# Designing a minibinder for a Pseudomonas tetratricopeptide repeat protein

The target is a tetratricopeptide repeat protein from Pseudomonas.

Target sequence: MRFLLVLLVAGSMVGCTRWSMNHHLNSAYRAYDQGNCEAVMLELSEVDRESRNRPYIWPQTAMMRGLCLERTKFYLDAGQTYQWIINEFPKSEWAYRAKARIETLRILKFIPGPANNQAITTLPGTI

Starting binder: MSEEEKERKAEIAMELLEIFDRIEMRFYRAMRNASGEEREELFEMYEEVIEIFLALLRAIQEAAQ

Folding the sequences together gives this model.
Amino acid sequence: MRFLLVLLVAGSMVGCTRWSMNHHLNSAYRAYDQGNCEAVMLELSEVDRESRNRPYIWPQTAMMRGLCLERTKFYLDAGQTYQWIINEFPKSEWAYRAKARIETLRILKFIPGPANNQAITTLPGTI
Amino acid sequence: MSEEEKERKAEIAMELLEIFDRIEMRFYRAMRNASGEEREELFEMYEEVIEIFLALLRAIQEAAQ
């Protein structure tokens, strides 16, 4: 009896994981604004634990990771992260943002550009 | 051009990247709290800002060549 009640209460709190996920996501953005990418990565790890069944979050957390890799000068890793967003979520607004970030890195010569540099002229304006 | 001019242009480009980073975060926050037509308008503004920033960044780097 008491174990069933505990399970029912725990089960009814599944909806609270969206609130917890959003709390950690907001904390990650605040940490990013403060320049604290270590805290960003910790908060994003909590978001990951709470978003396994929420794939619409994954390009967003990946974007934050890419921005932190870029800020800490791991430009190739940042570019790979942005490319993953583009490949896995090509129709999303996050893919558009990721393409823009990759292009800034190419213009600044932090990562290799494509042979003919067509990415700029073909940035998808589509969402 | 002199090494000083190249360094100054690189500093300007990095300052522009930092400004763009802050602007992108403000657009992200605003869009996260918006829906429907408001969100679409914010995204159109963001696209225009990106295009201006990329054009400006390209111009600075080409001048440094």

All structures and outcomes here are computed predictions, not laboratory measurements.

## 1. Asp21Tyr + Arg32Leu

Binder Asp21 hydrogen-bonds to target Tyr32 and forms salt bridges with target Arg71 and Arg101, while binder Arg32 contacts target Leu25 and Asn26. What does Asp21Tyr + Arg32Leu do?

It ranks far lower than the start. The mutant has no reliably modelled pose, so contacts cannot explain the drop.

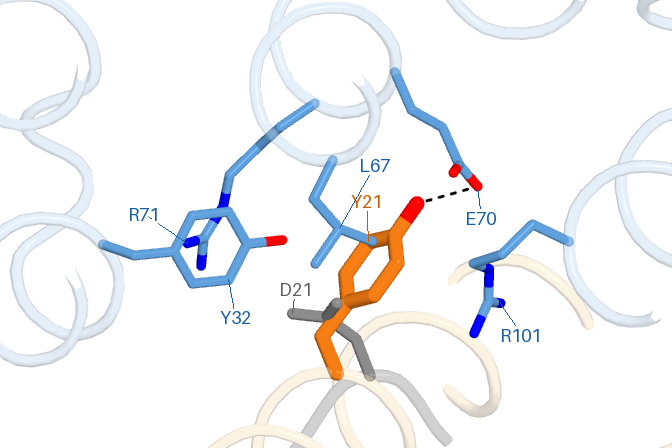
Asp21Tyr, with the old side chain gray, the new one orange, and target residues including Tyr32, Arg71 and Arg101 blue. The close-ups each come from a single predicted structure, whose polar contacts are dashed; the text goes by what most predictions agree on, which may be fewer bonds.

## 2. Leu17Phe + Arg58Tyr

Binder Leu17 grazes target Glu70, Arg101, Thr104 and Leu108, and binder Arg58 rests on target Ile107. How do aromatic rings fare in Leu17Phe + Arg58Tyr?

The modelled interaction gets much weaker. Phe17 packs against target Glu70, Arg101 and Thr104, but Tyr58 finds no lasting partner, a loss that may outweigh the gain.

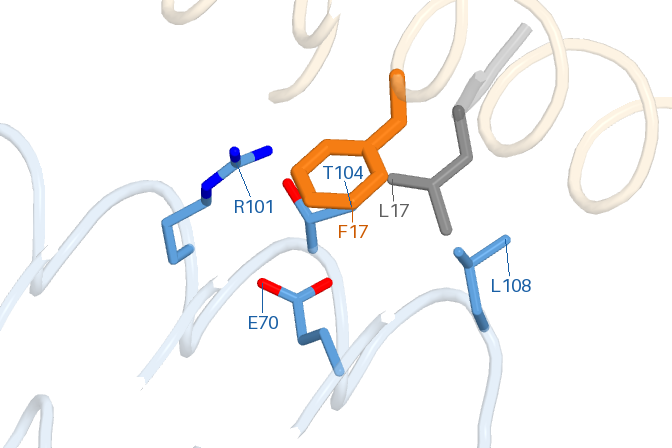
Leu17Phe beside target Glu70, Arg101, Thr104 and Leu108.

## 3. Glu24Ser + Leu54Ile

What follows from Glu24Ser + Leu54Ile, given that Glu24 pairs with target Arg101 and Leu54 lies against target Glu103?

The predicted effect is negative. Ile54 keeps its contact, while Ser24 makes no consistent one, so the missing salt bridge is a plausible cause.

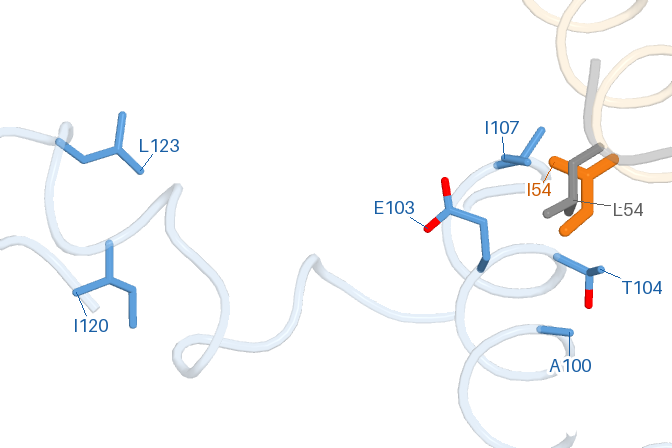
Leu54Ile with target residues including Glu103, Thor104 and Ile107.

## 4. Glu47Lys + Gln61Met

On the binder's second helix, Glu47 touches target Tyr96, and Gln61 meets target Ile107 and Leu108. How does Glu47Lys + Gln61Met compare?

It is predicted to boost binding and becomes the running best. Both positions keep their partners. Nonpolar methionine may suit its aliphatic neighbours, but the charge reversal at 47 could also contribute.

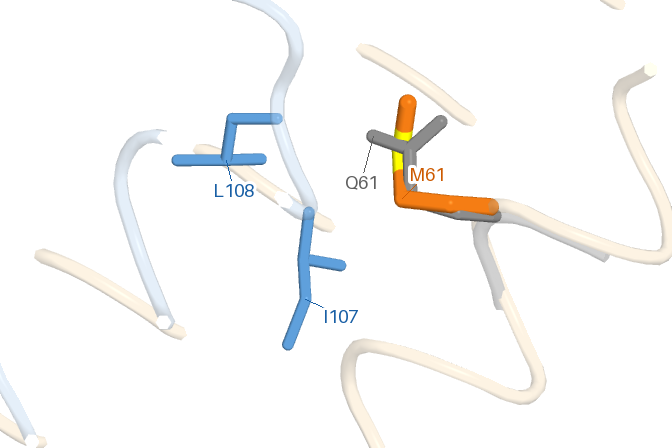
Gln61Met beside target Ile107 and Leu108.

## 5. Glu24Asp + Tyr46Trp

Glu24Asp + Tyr46Trp shortens the acid paired with target Arg101 and enlarges the ring against target Tyr96 and Arg97. What results?

The rank is about the same, and the running best stays. Asp24 pairs with target Arg97, which Trp46 also touches, and binder Asp21 picks up target Arg101. These bridges may offset packing lost at binder positions 32, 43 and 50.

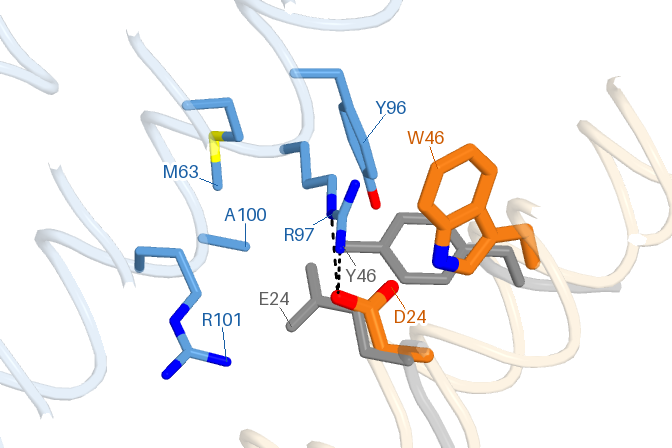
Glu24Asp + Tyr46Trp near target Tyr96, Arg97 and Arg101.

## 6. Met14Phe + Asp21Gln

Binder Met14 leans on target Phe110, and binder Asp21 engages target Tyr32 and Arg71. Where does Met14Phe + Asp21Gln rank?

It ranks lower. Gln21 keeps the hydrogen bond to target Tyr32 but loses the salt bridge, and Phe14 merely brushes target Tyr75. Either mutation could be responsible.

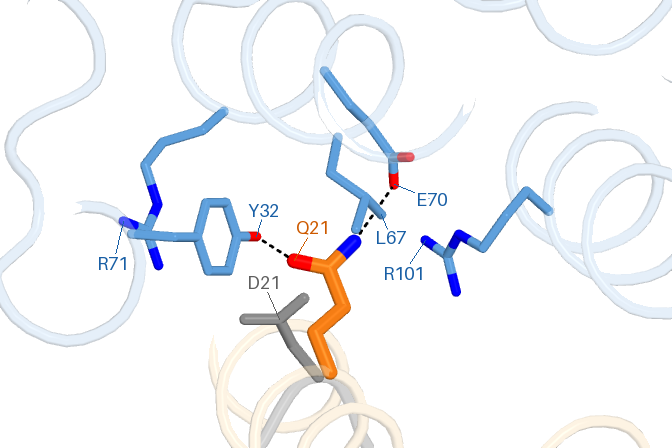
Asp21Gln near target Tyr32, Arg71 and Arg101.

## 7. Ala13Ile + Met61Gln

Binder Ala13 scarcely reaches target Leu108, while binder Met61 covers target Ile107 and Leu108. What comes of Ala13Ile + Met61Gln?

Predicted binding hardly changes, and neither mutation is kept. Gln61 retains target Ile107 and hydrogen-bonds to its backbone, while Ile13 takes over target Leu108, perhaps compensating for the methionine.

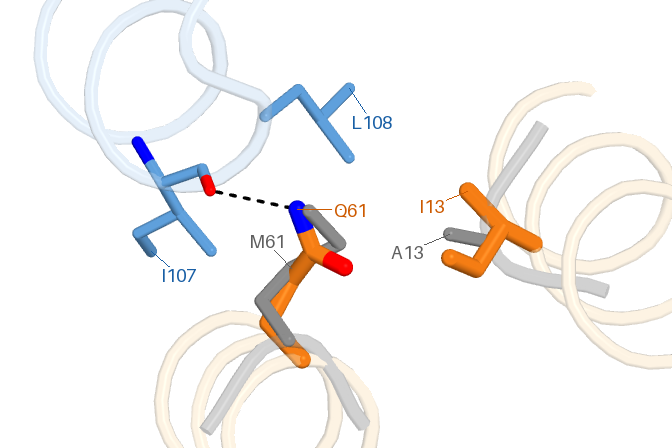
Ala13Ile + Met61Gln beside target Ile107 and Leu108.

## 8. Glu51Asp + Leu54Lys

With binder Glu51 skimming target Tyr96 and binder Leu54 against target Glu103, what does Glu51Asp + Leu54Lys bring?

The mutant is inferior by the score. Lys54 forms a salt bridge with target Glu103 and touches target Ile107, while Asp51 remains peripheral. Packing lost at binder Arg32 and Ile50 may outweigh the new pair.

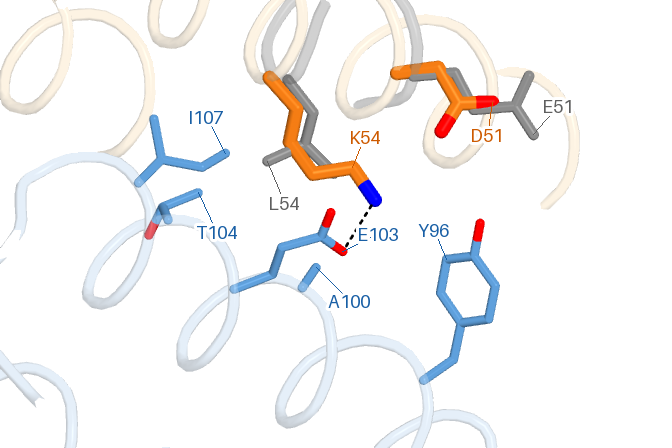
Glu51Asp + Leu54Lys near target Tyr96, Glu103 and Ile107.

## 9. Glu24Leu + Arg32Asn

Binder Glu24 pairs with target Arg101, and binder Arg32 contacts target Leu25, Asn26 and Tyr29. What if Glu24Leu + Arg32Asn removes both charges?

This is predicted to diminish binding greatly. Leu24 hardly reaches its former partner, and Asn32 keeps target Asn26 and Tyr29 but loses Leu25. The lost acid and the shorter reach at 32 may both matter.

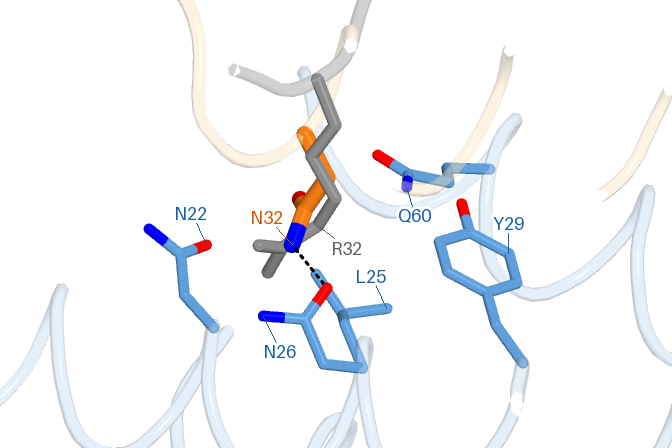
Arg32Asn near target Leu25, Asn26 and Tyr29.

## 10. Tyr28Phe + Lys47Tyr

Binder Tyr28 nestles among target Tyr29, Trp94 and Arg97, and binder Lys47 rests on target Tyr96. How does Tyr28Phe + Lys47Tyr fare?

The modelled interaction gets weaker. Both new residues keep the same partners, so the contacts leave this unexplained.

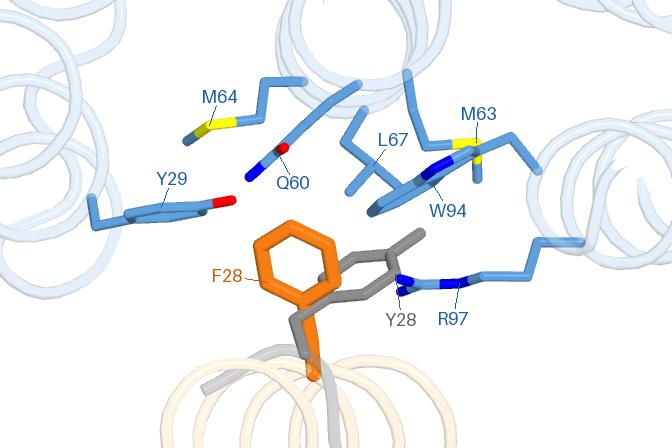
Tyr28Phe among target residues including Tyr29, Trp94 and Arg97.

## 11. Phe43Leu + Arg58Gln

Binder Phe43 covers target Glu93 and Tyr96, while binder Arg58 pairs with target Glu103 and touches target Ile107. What is the effect of Phe43Leu + Arg58Gln?

The predicted effect is negative. Leu43 only grazes target Glu93, and Gln58 keeps its packing without the salt bridge. Losing either the ring or the charge could account for this.

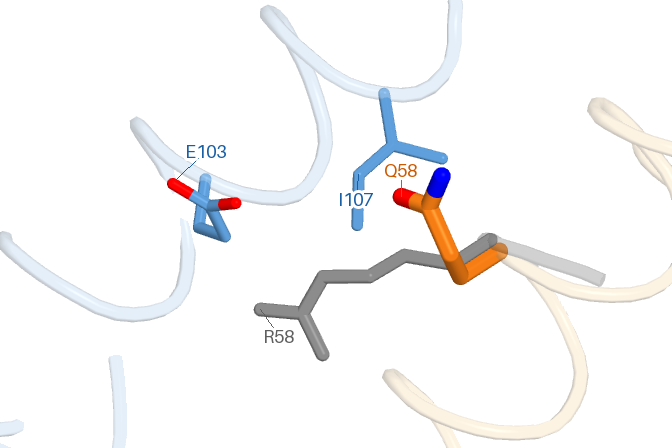
Arg58Gln beside target Glu103 and Ile107.

## 12. Met25Val + Lys47Asn

What happens when Met25Val + Lys47Asn shortens the side chains resting on target Tyr32 and Tyr96, respectively?

The mutant ranks far lower. Both contacts persist, but binder Arg29 loses its salt bridge to target Asp33, and binder Tyr46 leaves target Tyr96. The shorter residues may alter how the helices sit.

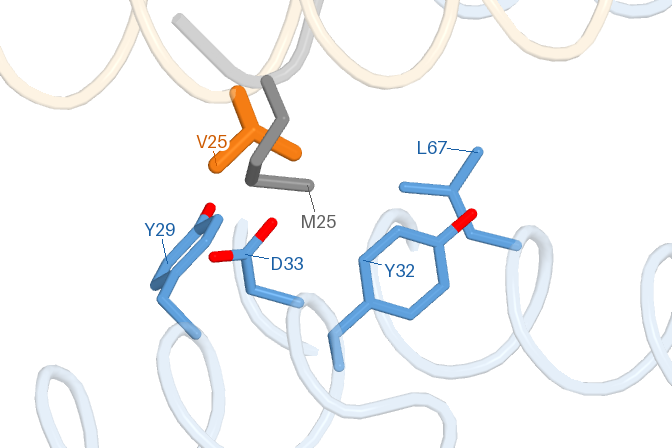
Met25Val near target Tyr29, Tyr32 and Asp33.

## 13. Met14Phe + Glu24Lys

Binder Met14 touches target Phe110, and binder Glu24 pairs with target Arg101. Where does Met14Phe + Glu24Lys lead?

It is far inferior by the score. Phe14 has no stable contact, Lys24 sits near positively charged target Arg101, and binder Asp21 loses target Tyr32 and Arg71. Charge repulsion probably contributes.

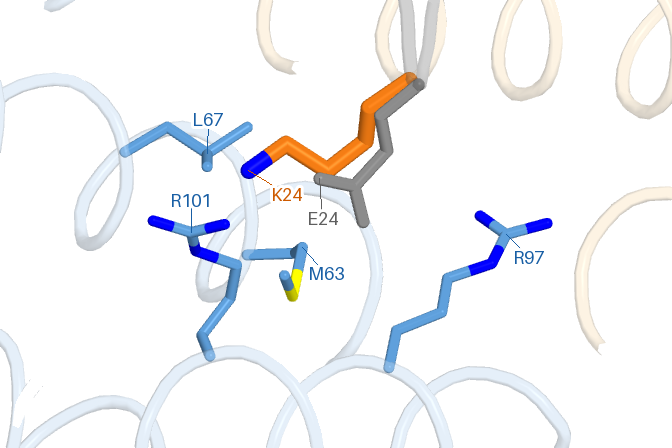
Glu24Lys near target Arg97 and Arg101.

## 14. Phe53Tyr + Met61Lys

Binder Phe53 lies on target Thr104, and binder Met61 on target Ile107 and Leu108. How does the more polar Phe53Tyr + Met61Lys compare?

It is predicted to diminish binding. Tyr53 hydrogen-bonds to target Thr104, but binder Lys61 and Leu57 both lose target Leu108, suggesting that charge suits this nonpolar patch poorly.

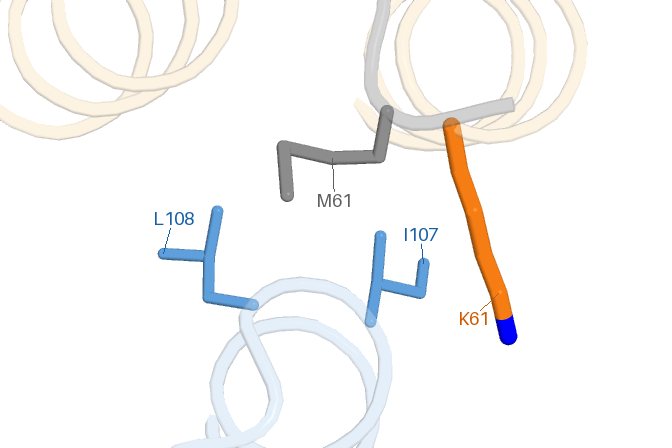
Met61Lys beside target Ile107 and Leu108.

## 15. Asp21Leu + Met31Gln

Binder Asp21 engages target Tyr32 and Arg71, while binder Met31 only skims target Glu93 and Arg97. What does Asp21Leu + Met31Gln do?

The modelled interaction gets stronger, making this the running best. Leu21 packs against target Glu70 and Arg71, with a backbone hydrogen bond to target Tyr32, and Gln31 hydrogen-bonds to target Glu93. Together these may repay the lost salt bridges, including that between binder Glu24 and target Arg101.

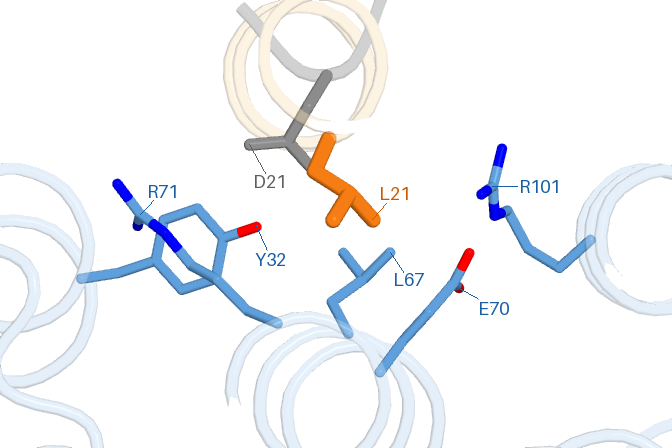
Asp21Leu near target Tyr32, Glu70 and Arg71.

## 16. Glu18Leu + Arg32Lys

Binder Glu18 now pairs with target Arg71, and binder Arg32 hydrogen-bonds to target Asn22 and Tyr29. What follows from Glu18Leu + Arg32Lys?

The predicted effect is roughly neutral, so the running best stands. Leu18 loses contact, while Lys32 still rests on target Tyr29. Binder Arg22 no longer sits close to target Arg71, and less repulsion may balance the lost bonds.

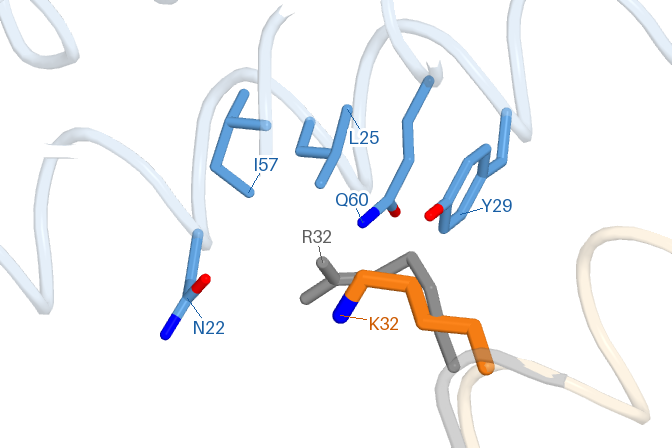
Arg32Lys near target Asn22, Leu25 and Tyr29.

## 17. Tyr28Phe + Tyr46Glu

Binder Tyr28 touches target Tyr29, Gln60 and Met64, hydrogen-bonding to the Gln60 backbone, and binder Tyr46 lies on target Tyr96 and Arg97. How does Tyr28Phe + Tyr46Glu fare?

It ranks higher and becomes the running best. Phe28 settles among target Tyr29, Met63, Trp94 and Arg97, and Glu46 forms a salt bridge with that arginine. Since Tyr28Phe also appears in the lower-ranked mutant 10, the bridge is a tempting explanation, but neither mutation is tested alone.

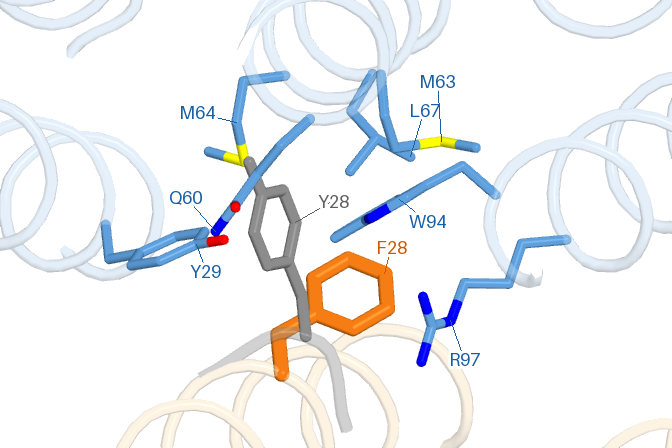
Tyr28Phe near target Tyr29, Met63, Trp94 and Arg97.

## 18. Ala13Glu + Glu46Asp

Binder Ala13 grazes target Leu108, while binder Glu46 both packs and pairs with target Arg97. What comes of Ala13Glu + Glu46Asp?

The mutant is inferior by the score. Asp46 keeps the bridge but loses the packing, and Glu13 brings a charge against nonpolar target Leu108. Either could be costly.

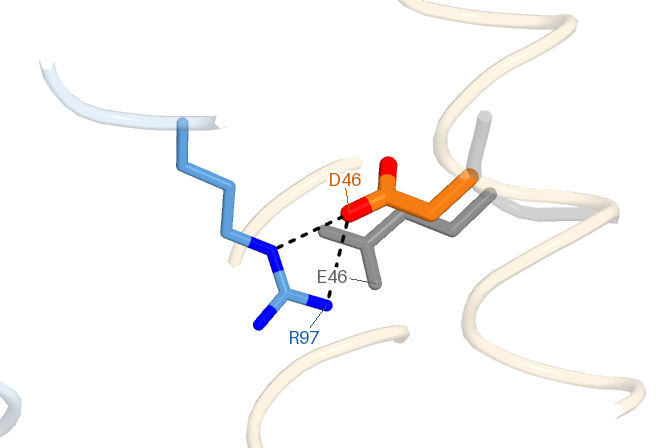
Glu46Asp beside target Arg97.

## What the predictions favor

The overall best is mutant 17, which ranks far higher than the start and has a confidently modelled interface. It carries Asp21Leu + Tyr28Phe + Met31Gln + Tyr46Glu + Glu47Lys + Gln61Met.

Final binder: MSEEEKERKAEIAMELLEIFLRIEMRFFRAQRNASGEEREELFEMEKEVIEIFLALLRAIMEAAQ

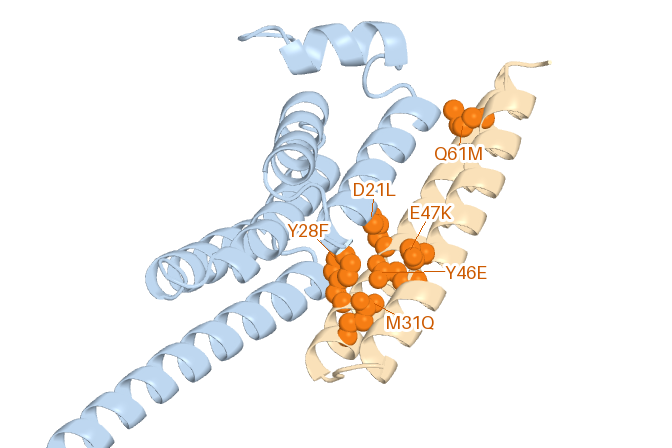
The final complex, with the target pale blue, the binder pale orange and side chains that differ from the start as orange spheres.

Because the mutations come in pairs, preferences at single positions are inferences. On the binder's first helix, the predictions favor methionine at 14 against target Leu108 and Phe110, methionine at 25 against target Tyr29, Tyr32 and Met64, and an aromatic ring at 28 by target Trp94. Binder Arg29 pairs with target Asp33, and a long basic residue at 32 lies on target Tyr29. Leucine at 21 and glutamine at 31 are favored as a pair.

On the second helix, they favor complementary charges: binder Arg39, Glu46 and Arg58 meet target Glu93, Arg97 and Glu103, respectively. Binder Phe43, Lys47 and Ile50 pack around target Tyr96, while the binder's nonpolar Phe53, Leu54, Leu57 and Met61 cover the target from Glu103 to Leu108.

The predictions disfavor mutants that remove the acid at binder position 24, shorten the side chains at 25 or 43, put leucine or asparagine at 32, replace Arg58, or place phenylalanine at 14 or lysine at 54 or 61.